The nanobody covered a patch of loops and helical segments on a bacterial MaoC-like domain-containing protein. The patch offered a hydrophobic proline and phenylalanine pair and a second loop mixing nonpolar and charged side chains, with further charged residues nearby. All structures and outcomes described here were computed, and none was confirmed by experiment.

Target sequence: MSKTVVAPNISSLPDLVGTALGPSSWLTVSQSRIDDFARATGDDQWIHVDVERAKRESPFGQTIAHGYLTVSLASTLLPEIFRVEECSHVINYGVEKVRLKEPVYADSRMRLTGEISSVRKVSGGAARIVISLACEVEGARRAVCTAKGIYIYFP

Starting nanobody sequence: QVQLAESGGGLVQAGGSLRLSCAASGRNSNFNVRGWFRQAPGKERDFVAGIEWESGRTYYADSVKGRFTITRDNYKNTLYLQMDSLKPEDTAVYYCKGFDIDLATSSSYEVWGQGTLVTVSS

Computed backbone of the complex, before any changes:
């Protein structure tokens, strides 16, 4: 069961620094999803897409997701763990300090956790928020990916 | 020049045990993933077991789960395979393989050992 932290408005955001977020629901990183990402990016290396070869030659005995797919999926899961009610829109401004720590195997379940690291007011009543993000995989002993997401919320 | 040196193969009776070692040496021998593979006579080479070097997370082929244990010794830069409850179908040349995998680009550098023969008699 995911738990969503909901800020009522932008002016309340500074009070949320240090707040733990999530976990989100589990999302399956299916082979089909990996294949789609390979097609979209052109990164069709055998360790991601060649299931039969991976069974024989991979040190994992199976295919793995692209590291950047796991980072990319955070955007799908973030709304499950954090929202701002009274805002017009949010801009995904960037991501920094991405660390890819462990492989993510095909058909693993992944979820998102986070922590609000900082909030800075910017012009026009908007706020720039940094969220420390961690992607967790069912059965892994530590986060498989960490990053700092940078978001701007507009009134 | 990196080298992988397997040892510990030999002849053993069914139900017995063997321990294989694979010492990694040379420049760039700090593979972040390593594994054991085997090739039985007349068959293709197949995955046996793998280990993520830093985390210690392990993976096993279904045919060896519960009987084989992959371990590592970081100080000796050595990979091990403890093989228990050996069966005649485990007879194969066993190869150590080192992988240095970049998770962002999925580029890899791979090195195979020369192999060590394991024969399991009935």
């Amino acid at each position: 069961m995911s738990k969503t932290v909901v800020a009522p408005n932008i002016s309340s955001l500074p009070d949320l620094v240090g707040t733990a977020l999530g976990p989100s629901s589990w999302l399956t990183v299916s082979q089909s999803r990996i294949d789609d990402f390979a097609r979209a990016t052109g990164d069709d290396q055998w360790i991601h897409v060649d299931v039969e070869r991976a069974k024989r030659e991979s040190p994992f005995g199976q295919t793995i997701a692209h590291g950047y797919l796991t980072v990319s999926l955070a955007s799908t899961l973030l709304p499950e763990i954090f929202r701002v009610e009274e805002c017009s829109h949010v801009i995904n401004y960037g991501v920094e300090k991405v660390r890819l720590k462990e492989p993510v195997y095909a058909d693993s379940r992944m979820r998102l956790t986070g922590e609000i690291s900082s909030v800075r007011k910017v012009s026009g009543g908007a706020a720039r928020i940094v969220i420390s993000l961690a992607c967790e995989v069912e059965g892994a002993r530590r986060a498989v990916c960490t990053a700092k997401g940078i978001y701007i919320y507009f009134p | 020049q990196v080298q992988l040196a397997e040892s510990g193969g030999g002849l053993v009776q069914a139900g017995g045990s063997l321990r294989l070692s694979c010492a990694a040496s040379g420049r760039n021998s700090n593979f972040n993933v390593r594994g054991w593979f085997r090739q039985a006579p007349g068959k293709e080479r197949d995955f046996v077991a793998g280990i993520e070097w830093e985390s210690g997370r392990t993976y096993y082929a279904d045919s060896v789960k519960g009987r084989f244990t992959i371990t590592r010794d970081n100080y000796k830069n050595t990979l091990y395979l403890q093989m228990d409850s050996l069966k005649p179908e485990d007879t194969a040349v066993y190869y150590c393989k080192g992988f240095d995998i970049d998770l962002a680009t999925s580029s890899s550098y791979e090195v195979w050992g020369q192999g060590t023969l394991v024969t399991v008699s009935s």

Residues are numbered sequentially along each chain, not by an antibody scheme. At the start, binder Val33, Phe47, Phe99 and Ile101 gathered around target Pro59 and Phe60. CDR2 faced target Glu102, Pro103 and Tyr105, while CDR3 reached toward target Leu100, Gly67 and His48. This sequence was the first lead, and each design was built from, and compared with, the current lead.

The first design carried Lys97Tyr in CDR3, and predicted binding was stronger. The lysine had hydrogen-bonded to the backbone of target Glu57, whereas the tyrosine bonded to the backbone of target Pro59 and rested against that residue. Aromatic rings pair well with proline, which may explain the gain. Elsewhere, a salt bridge formed between binder Glu54 and target Arg142, and one between binder Glu44 and target Arg56 disappeared. This design became the current lead.

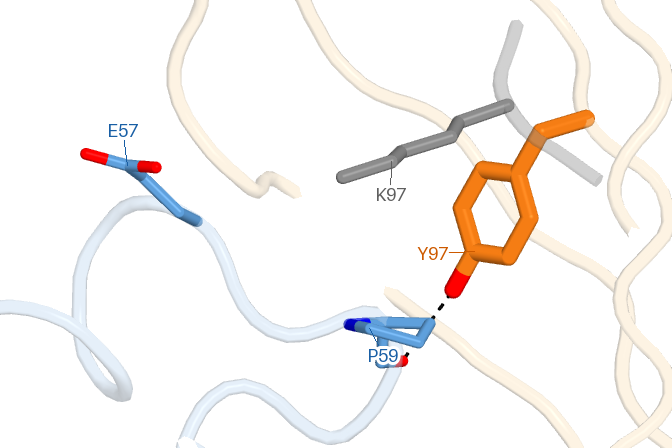
Lys97Tyr beside target Glu57 and Pro59, with the old side chain in gray, the new one in orange and target residues in blue. Each close-up shows one of several predicted models, with close polar atoms joined by dashes; the discussion ignores those that don't recur across predictions.

Ser55Tyr/Arg57Asn, both in CDR2, was expected to hurt binding severely. Binder Arg57 had formed a salt bridge with target Glu102, bonded to the backbone of Pro103 and lain against Tyr105, while Ser55 had only grazed the target. The variant could not be placed reliably, so its contacts were unknown. Losing the charge pair and crowding a small site were both plausible causes, and neither mutation was kept.

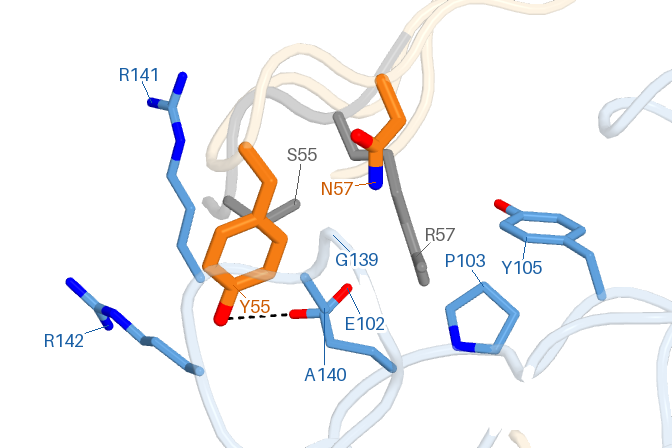
Ser55Tyr/Arg57Asn with target Glu102, Pro103, Tyr105 and the loop from Gly139 to Arg142.

With Phe99Pro/Leu103Phe in CDR3, predicted binding was much weaker. In the current lead, Phe99 covered target Pro59 and Phe60, and Leu103 nestled among target Leu100, Glu102 and Pro103 while sharing a backbone hydrogen bond with Gly67. No dependable binding geometry emerged for the variant. Proline might have distorted the loop, or phenylalanine might have overfilled the leucine's site. The lead stayed as it was.

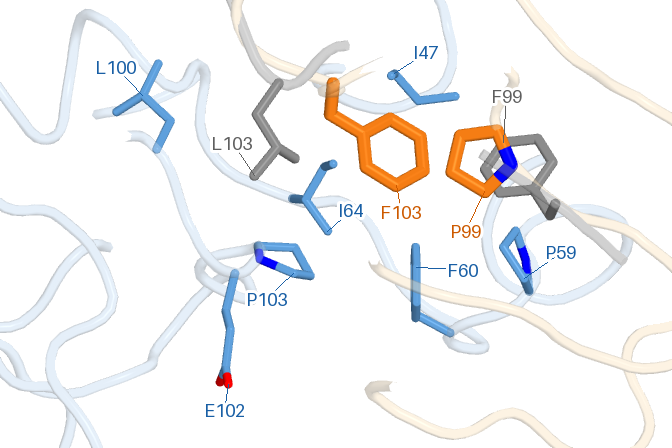
Phe99Pro/Leu103Phe with target residues including Pro59, Phe60, Leu100 and Pro103.

Glu54Asp/Leu103Trp weakened predicted binding and was set aside. The shorter Asp54 in CDR2 scarcely reached target Arg142, losing the salt bridge. Trp103 kept contact with target Leu100 but gave up Glu102, Pro103 and the backbone bond to Gly67, and binder Phe47 came away from target Pro59 and Phe60. The indole may have been too large to sit as leucine had, although the two mutations were not separated.

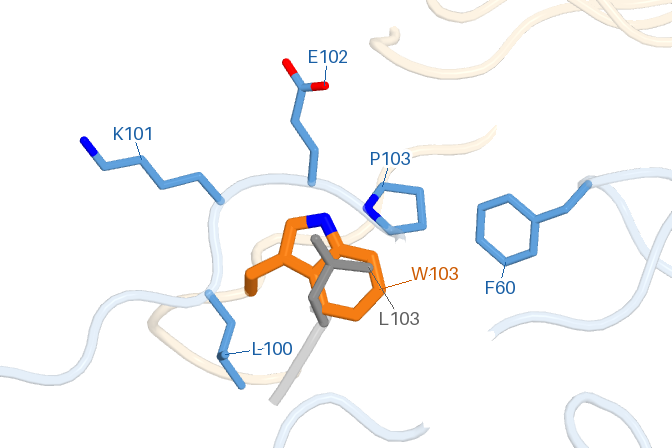
Leu103Trp near target Phe60 and Leu100 to Pro103, with the old binder laid onto the new pose.

The CDR2 pair Glu52Leu/Tyr59Thr was expected to help binding. Glu52 had hydrogen-bonded to target Tyr105 but held its negative charge close to target Glu102. Leucine instead packed against Glu102, Pro103 and Tyr105. At binder position 59, tyrosine's packing on target Phe60 and Tyr105 gave way to a hydrogen bond from threonine to target Gln62. Relief of charge repulsion was a reasonable explanation, though either mutation could have contributed. Both joined Tyr97 in the current lead.

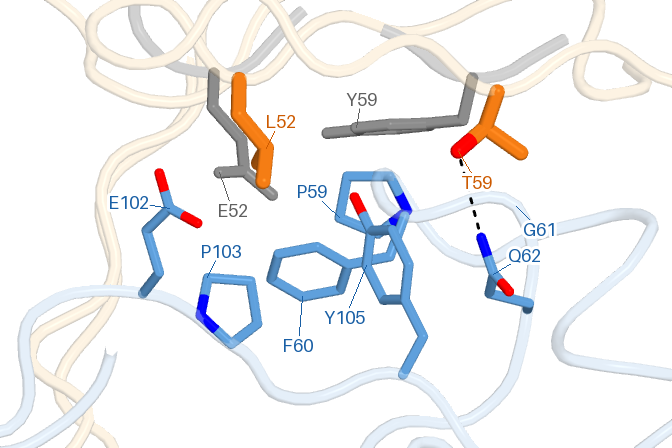
Glu52Leu/Tyr59Thr with target Phe60, Gln62, Glu102, Pro103 and Tyr105.

Ser55Ala/Leu103Ile left predicted binding about the same. Alanine could not make the hydrogen bond that Ser55 now formed with target Glu102, and isoleucine touched target Leu100 without leucine's contacts to Glu102 and Pro103. These losses apparently cost little, suggesting that a small residue at 55 and a similarly sized aliphatic one at 103 were adequate. The current lead was retained.

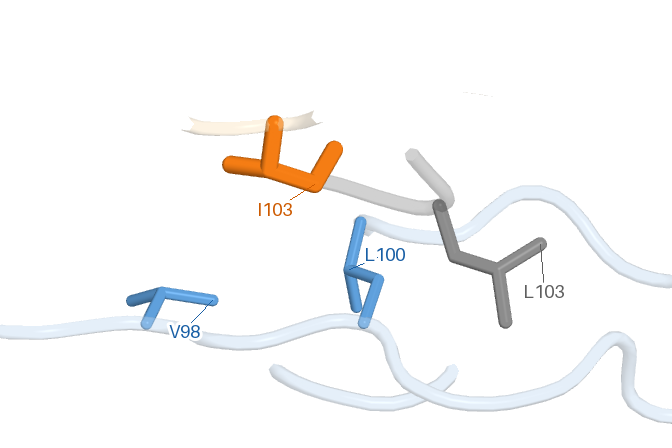
Leu103Ile near target Val98 and Leu100, with the old binder superimposed on the new pose.

Predicted binding was far weaker for Ser55Leu/Thr59Tyr. Leu55 exchanged the serine's hydrogen bond for packing against target Glu102 and Arg142. The restored Tyr59 lost the bond to target Gln62 but bonded to the backbone of Pro59 and leaned on Phe60 and Tyr105. These contacts did not explain so large a drop, though a nonpolar leucine may have shielded two charged groups from water. Neither mutation went forward.

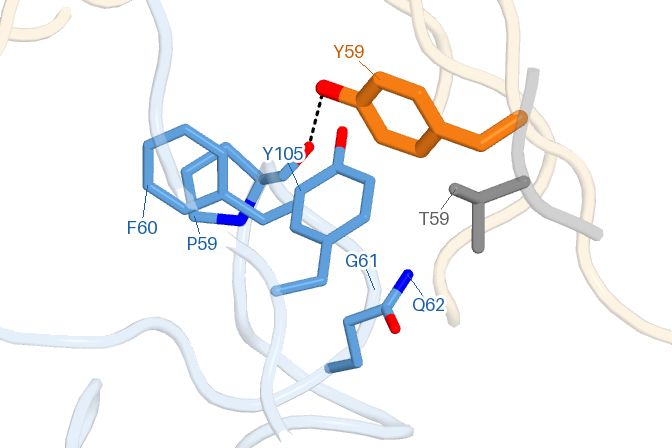
Thr59Tyr with target Pro59, Phe60, Gly61, Gln62 and Tyr105.

Phe99Val, made alone, produced no appreciable change in predicted binding. Valine stayed against target Pro59 but no longer reached Phe60, and binder Leu103 picked up a contact with target Lys101. An aromatic ring therefore seemed dispensable at this position. The current lead kept Phe99.

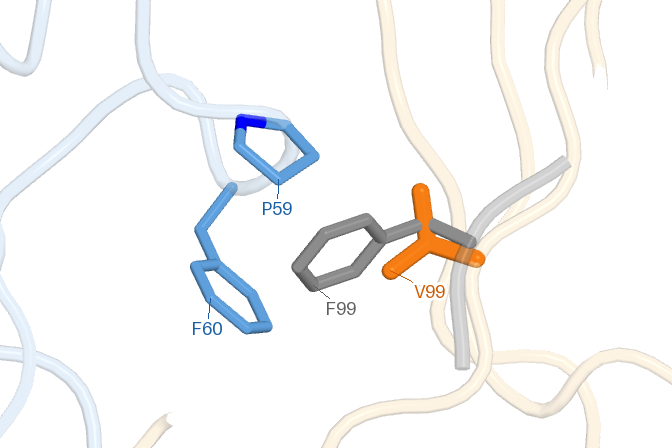
Phe99Val beside target Pro59 and Phe60.

Ser55Thr was expected neither to help nor to hurt. Threonine only brushed target Glu102, Arg141 and Arg142, without the serine's hydrogen bond to Glu102. Meanwhile, binder Thr59 traded its bond with target Gln62 for one to the Phe60 backbone, plus contact with Tyr105. As with the alanine variant, the serine's bond appeared expendable. The mutation was not adopted.

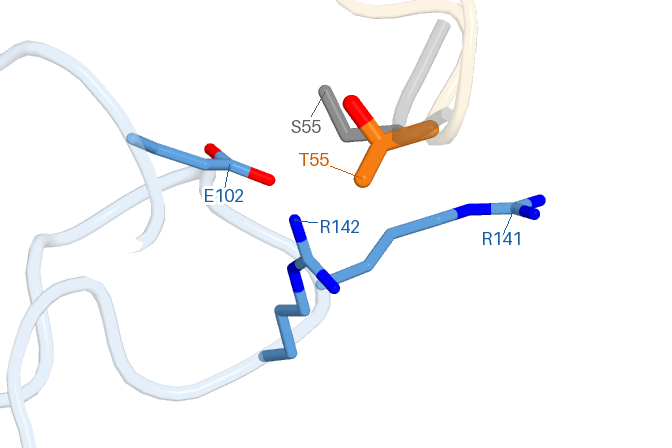
Ser55Thr with target Glu102, Arg141 and Arg142.

Thr59Tyr/Ser108Pro gave weaker predicted binding. Tyr59 lay against target Gln62 instead of hydrogen-bonding to it. Position 108 in CDR3 made no consistent target contact as either residue, yet binder Leu103 lost its packing against target Glu102 and Pro103. Proline may have altered the loop from a distance, but its effect could not be separated from the tyrosine's. The current lead stood.

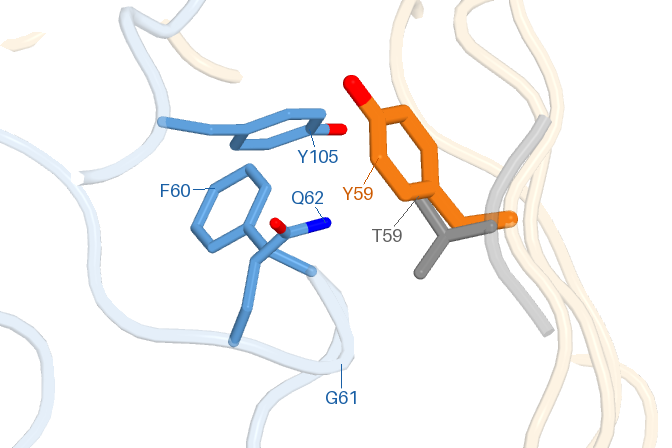
Thr59Tyr with target Phe60, Gly61, Gln62 and Tyr105.

With Glu54Asp/Phe99Met, predicted binding was much stronger. Asp54 this time preserved the salt bridge to target Arg142, and Met99 covered both target Pro59 and Phe60, as phenylalanine had. Binder Thr59 moved from target Gln62 to the Phe60 backbone and Tyr105, while binder Tyr97 lost its hydrogen bond to target Pro59. Such similar contacts did not account for the size of the gain. Flexible methionine may have fitted more closely, or the shorter acid may have held its bridge with less loss of freedom. Both mutations entered the current lead.

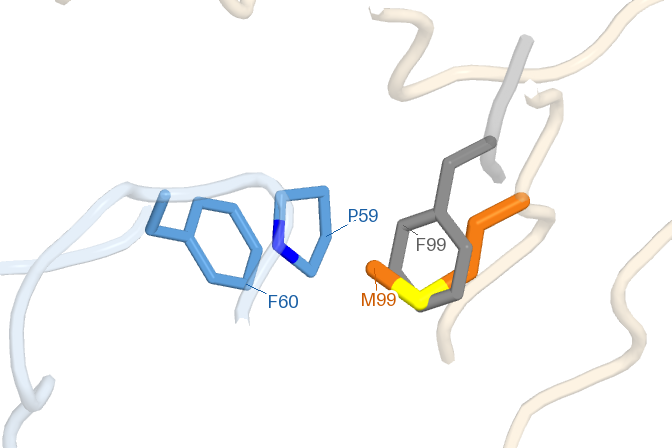
Phe99Met beside target Pro59 and Phe60.

Ser106Phe in CDR3 was expected to hurt binding. The serine had sat against target Ile47 and hydrogen-bonded to His48, whereas phenylalanine made only glancing contact with His48 and Gly67. The backbone bond between binder Leu103 and target Gly67 also vanished. This site seemed to suit a small polar side chain better than a bulky ring, and Ser106 remained.

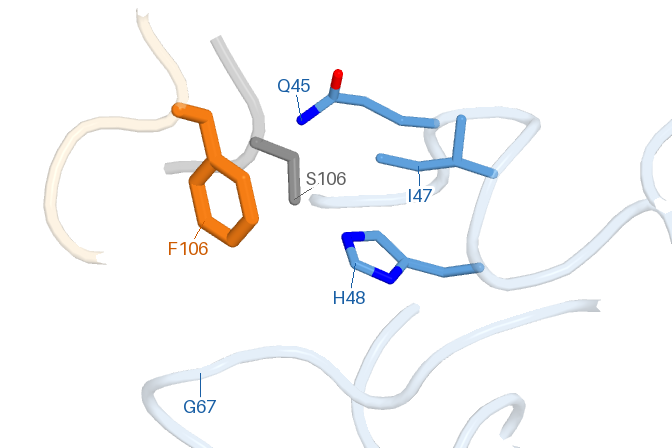
Ser106Phe with target Gln45, Ile47, His48 and Gly67.

Val33Asn/Gly50Asp, spanning CDR1 and CDR2, made predicted binding far weaker. Val33 had rested on target Pro59 and Phe60, with Gly50 at the very edge of Pro59. The variant's placement was too uncertain to interpret. Both mutations introduced polar groups beside a hydrophobic patch, where shedding water would probably be costly, and aspartate also needed room that glycine did not. The design was dropped.

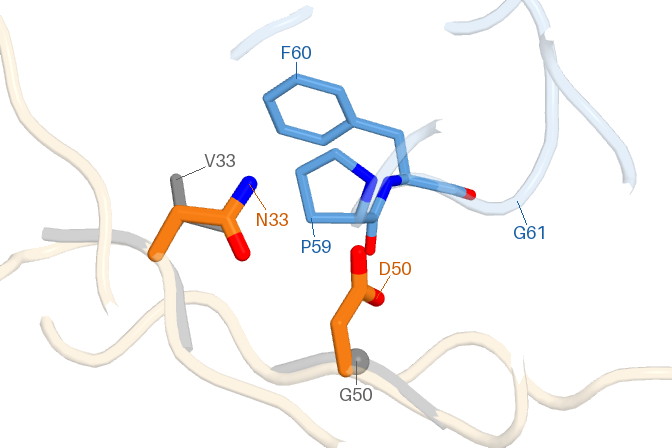
Val33Asn/Gly50Asp laid onto the earlier design's pose, beside target Pro59, Phe60 and Gly61.

For Leu103Ser, predicted binding was weaker. Serine made no lasting contact with the target, losing the leucine's packing against Leu100, Glu102 and Pro103 along with its backbone bond to Gly67. Because this mutation came alone, it gave the most direct evidence that nonpolar bulk mattered here, perhaps by holding the loop against the target. The current lead kept its leucine.

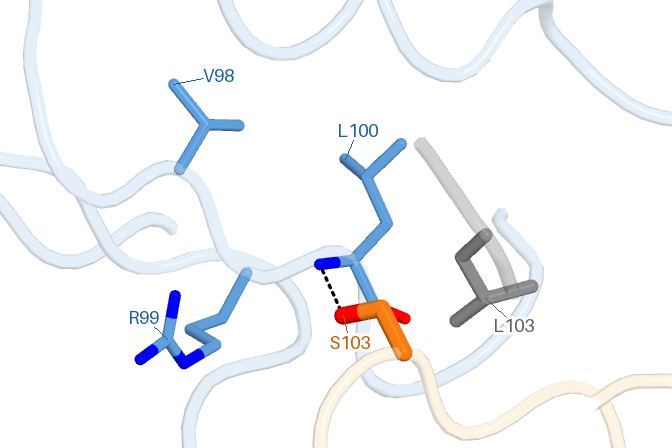
Leu103Ser near target Val98, Arg99 and Leu100, with the old binder overlaid on the new pose.

Leu52Pro/Ile101Thr was expected to hurt binding greatly. Leu52 had been in contact with target Phe60, Glu102 and Pro103, but proline only skimmed Glu102 and Tyr105. In CDR3, Thr101 lost the isoleucine's contact with target Phe60. The nanobody shifted, bringing its Asp54 against target Ala140 and Arg141. Removing hydrophobic support around Phe60 probably contributed, as might proline's backbone constraint. Neither mutation was retained.

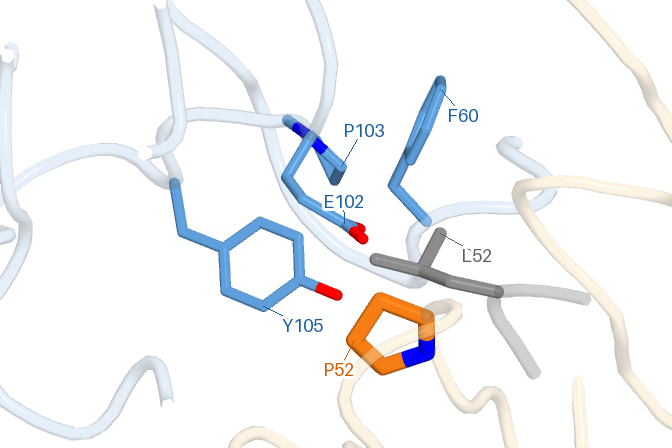
Leu52Pro with target Phe60, Glu102, Pro103 and Tyr105.

The best design overall carried Glu52Leu/Glu54Asp/Tyr59Thr/Lys97Tyr/Phe99Met. Its predicted binding was much stronger than that of the starting nanobody, and its interface was modelled with confidence.

Final nanobody sequence: QVQLAESGGGLVQAGGSLRLSCAASGRNSNFNVRGWFRQAPGKERDFVAGILWDSGRTTYADSVKGRFTITRDNYKNTLYLQMDSLKPEDTAVYYCYGMDIDLATSSSYEVWGQGTLVTVSS

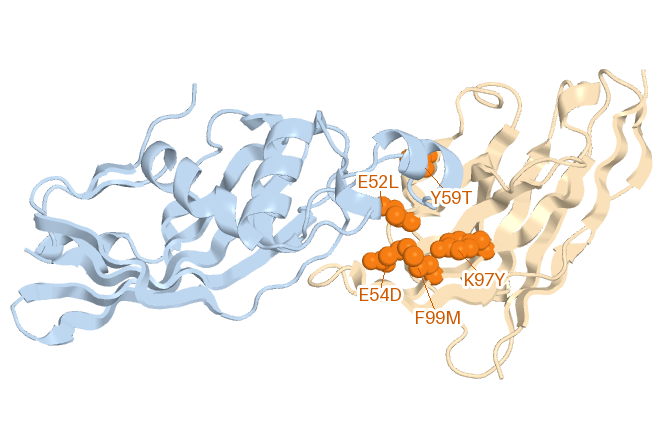
The whole final complex, with the target in pale blue, the binder in pale orange and side chains that differ from the start as orange spheres.

The predictions favored a hydrophobic surround for target Pro59 and Phe60, built from binder Val33, Phe37, Phe47, Leu52, Tyr97, Met99 and Ile101. Beside target Glu102, they favored an uncharged, nonpolar residue at binder position 52 and a salt bridge from Arg57, with Asp54 pairing with target Arg142. Small side chains suited binder position 55 and threonine suited 59, although most of these preferences rested on paired mutations. In CDR3, position 103 called for a medium-sized aliphatic residue against target Leu100, and 106 for a small hydrogen-bonding partner for target His48. The predictions argued against new polar groups at binder positions 33, 50 and 101, bulky residues at 55 and 106, and aromatics or serine at 103. Every design that introduced a proline also had weaker predicted binding, though each carried a second mutation.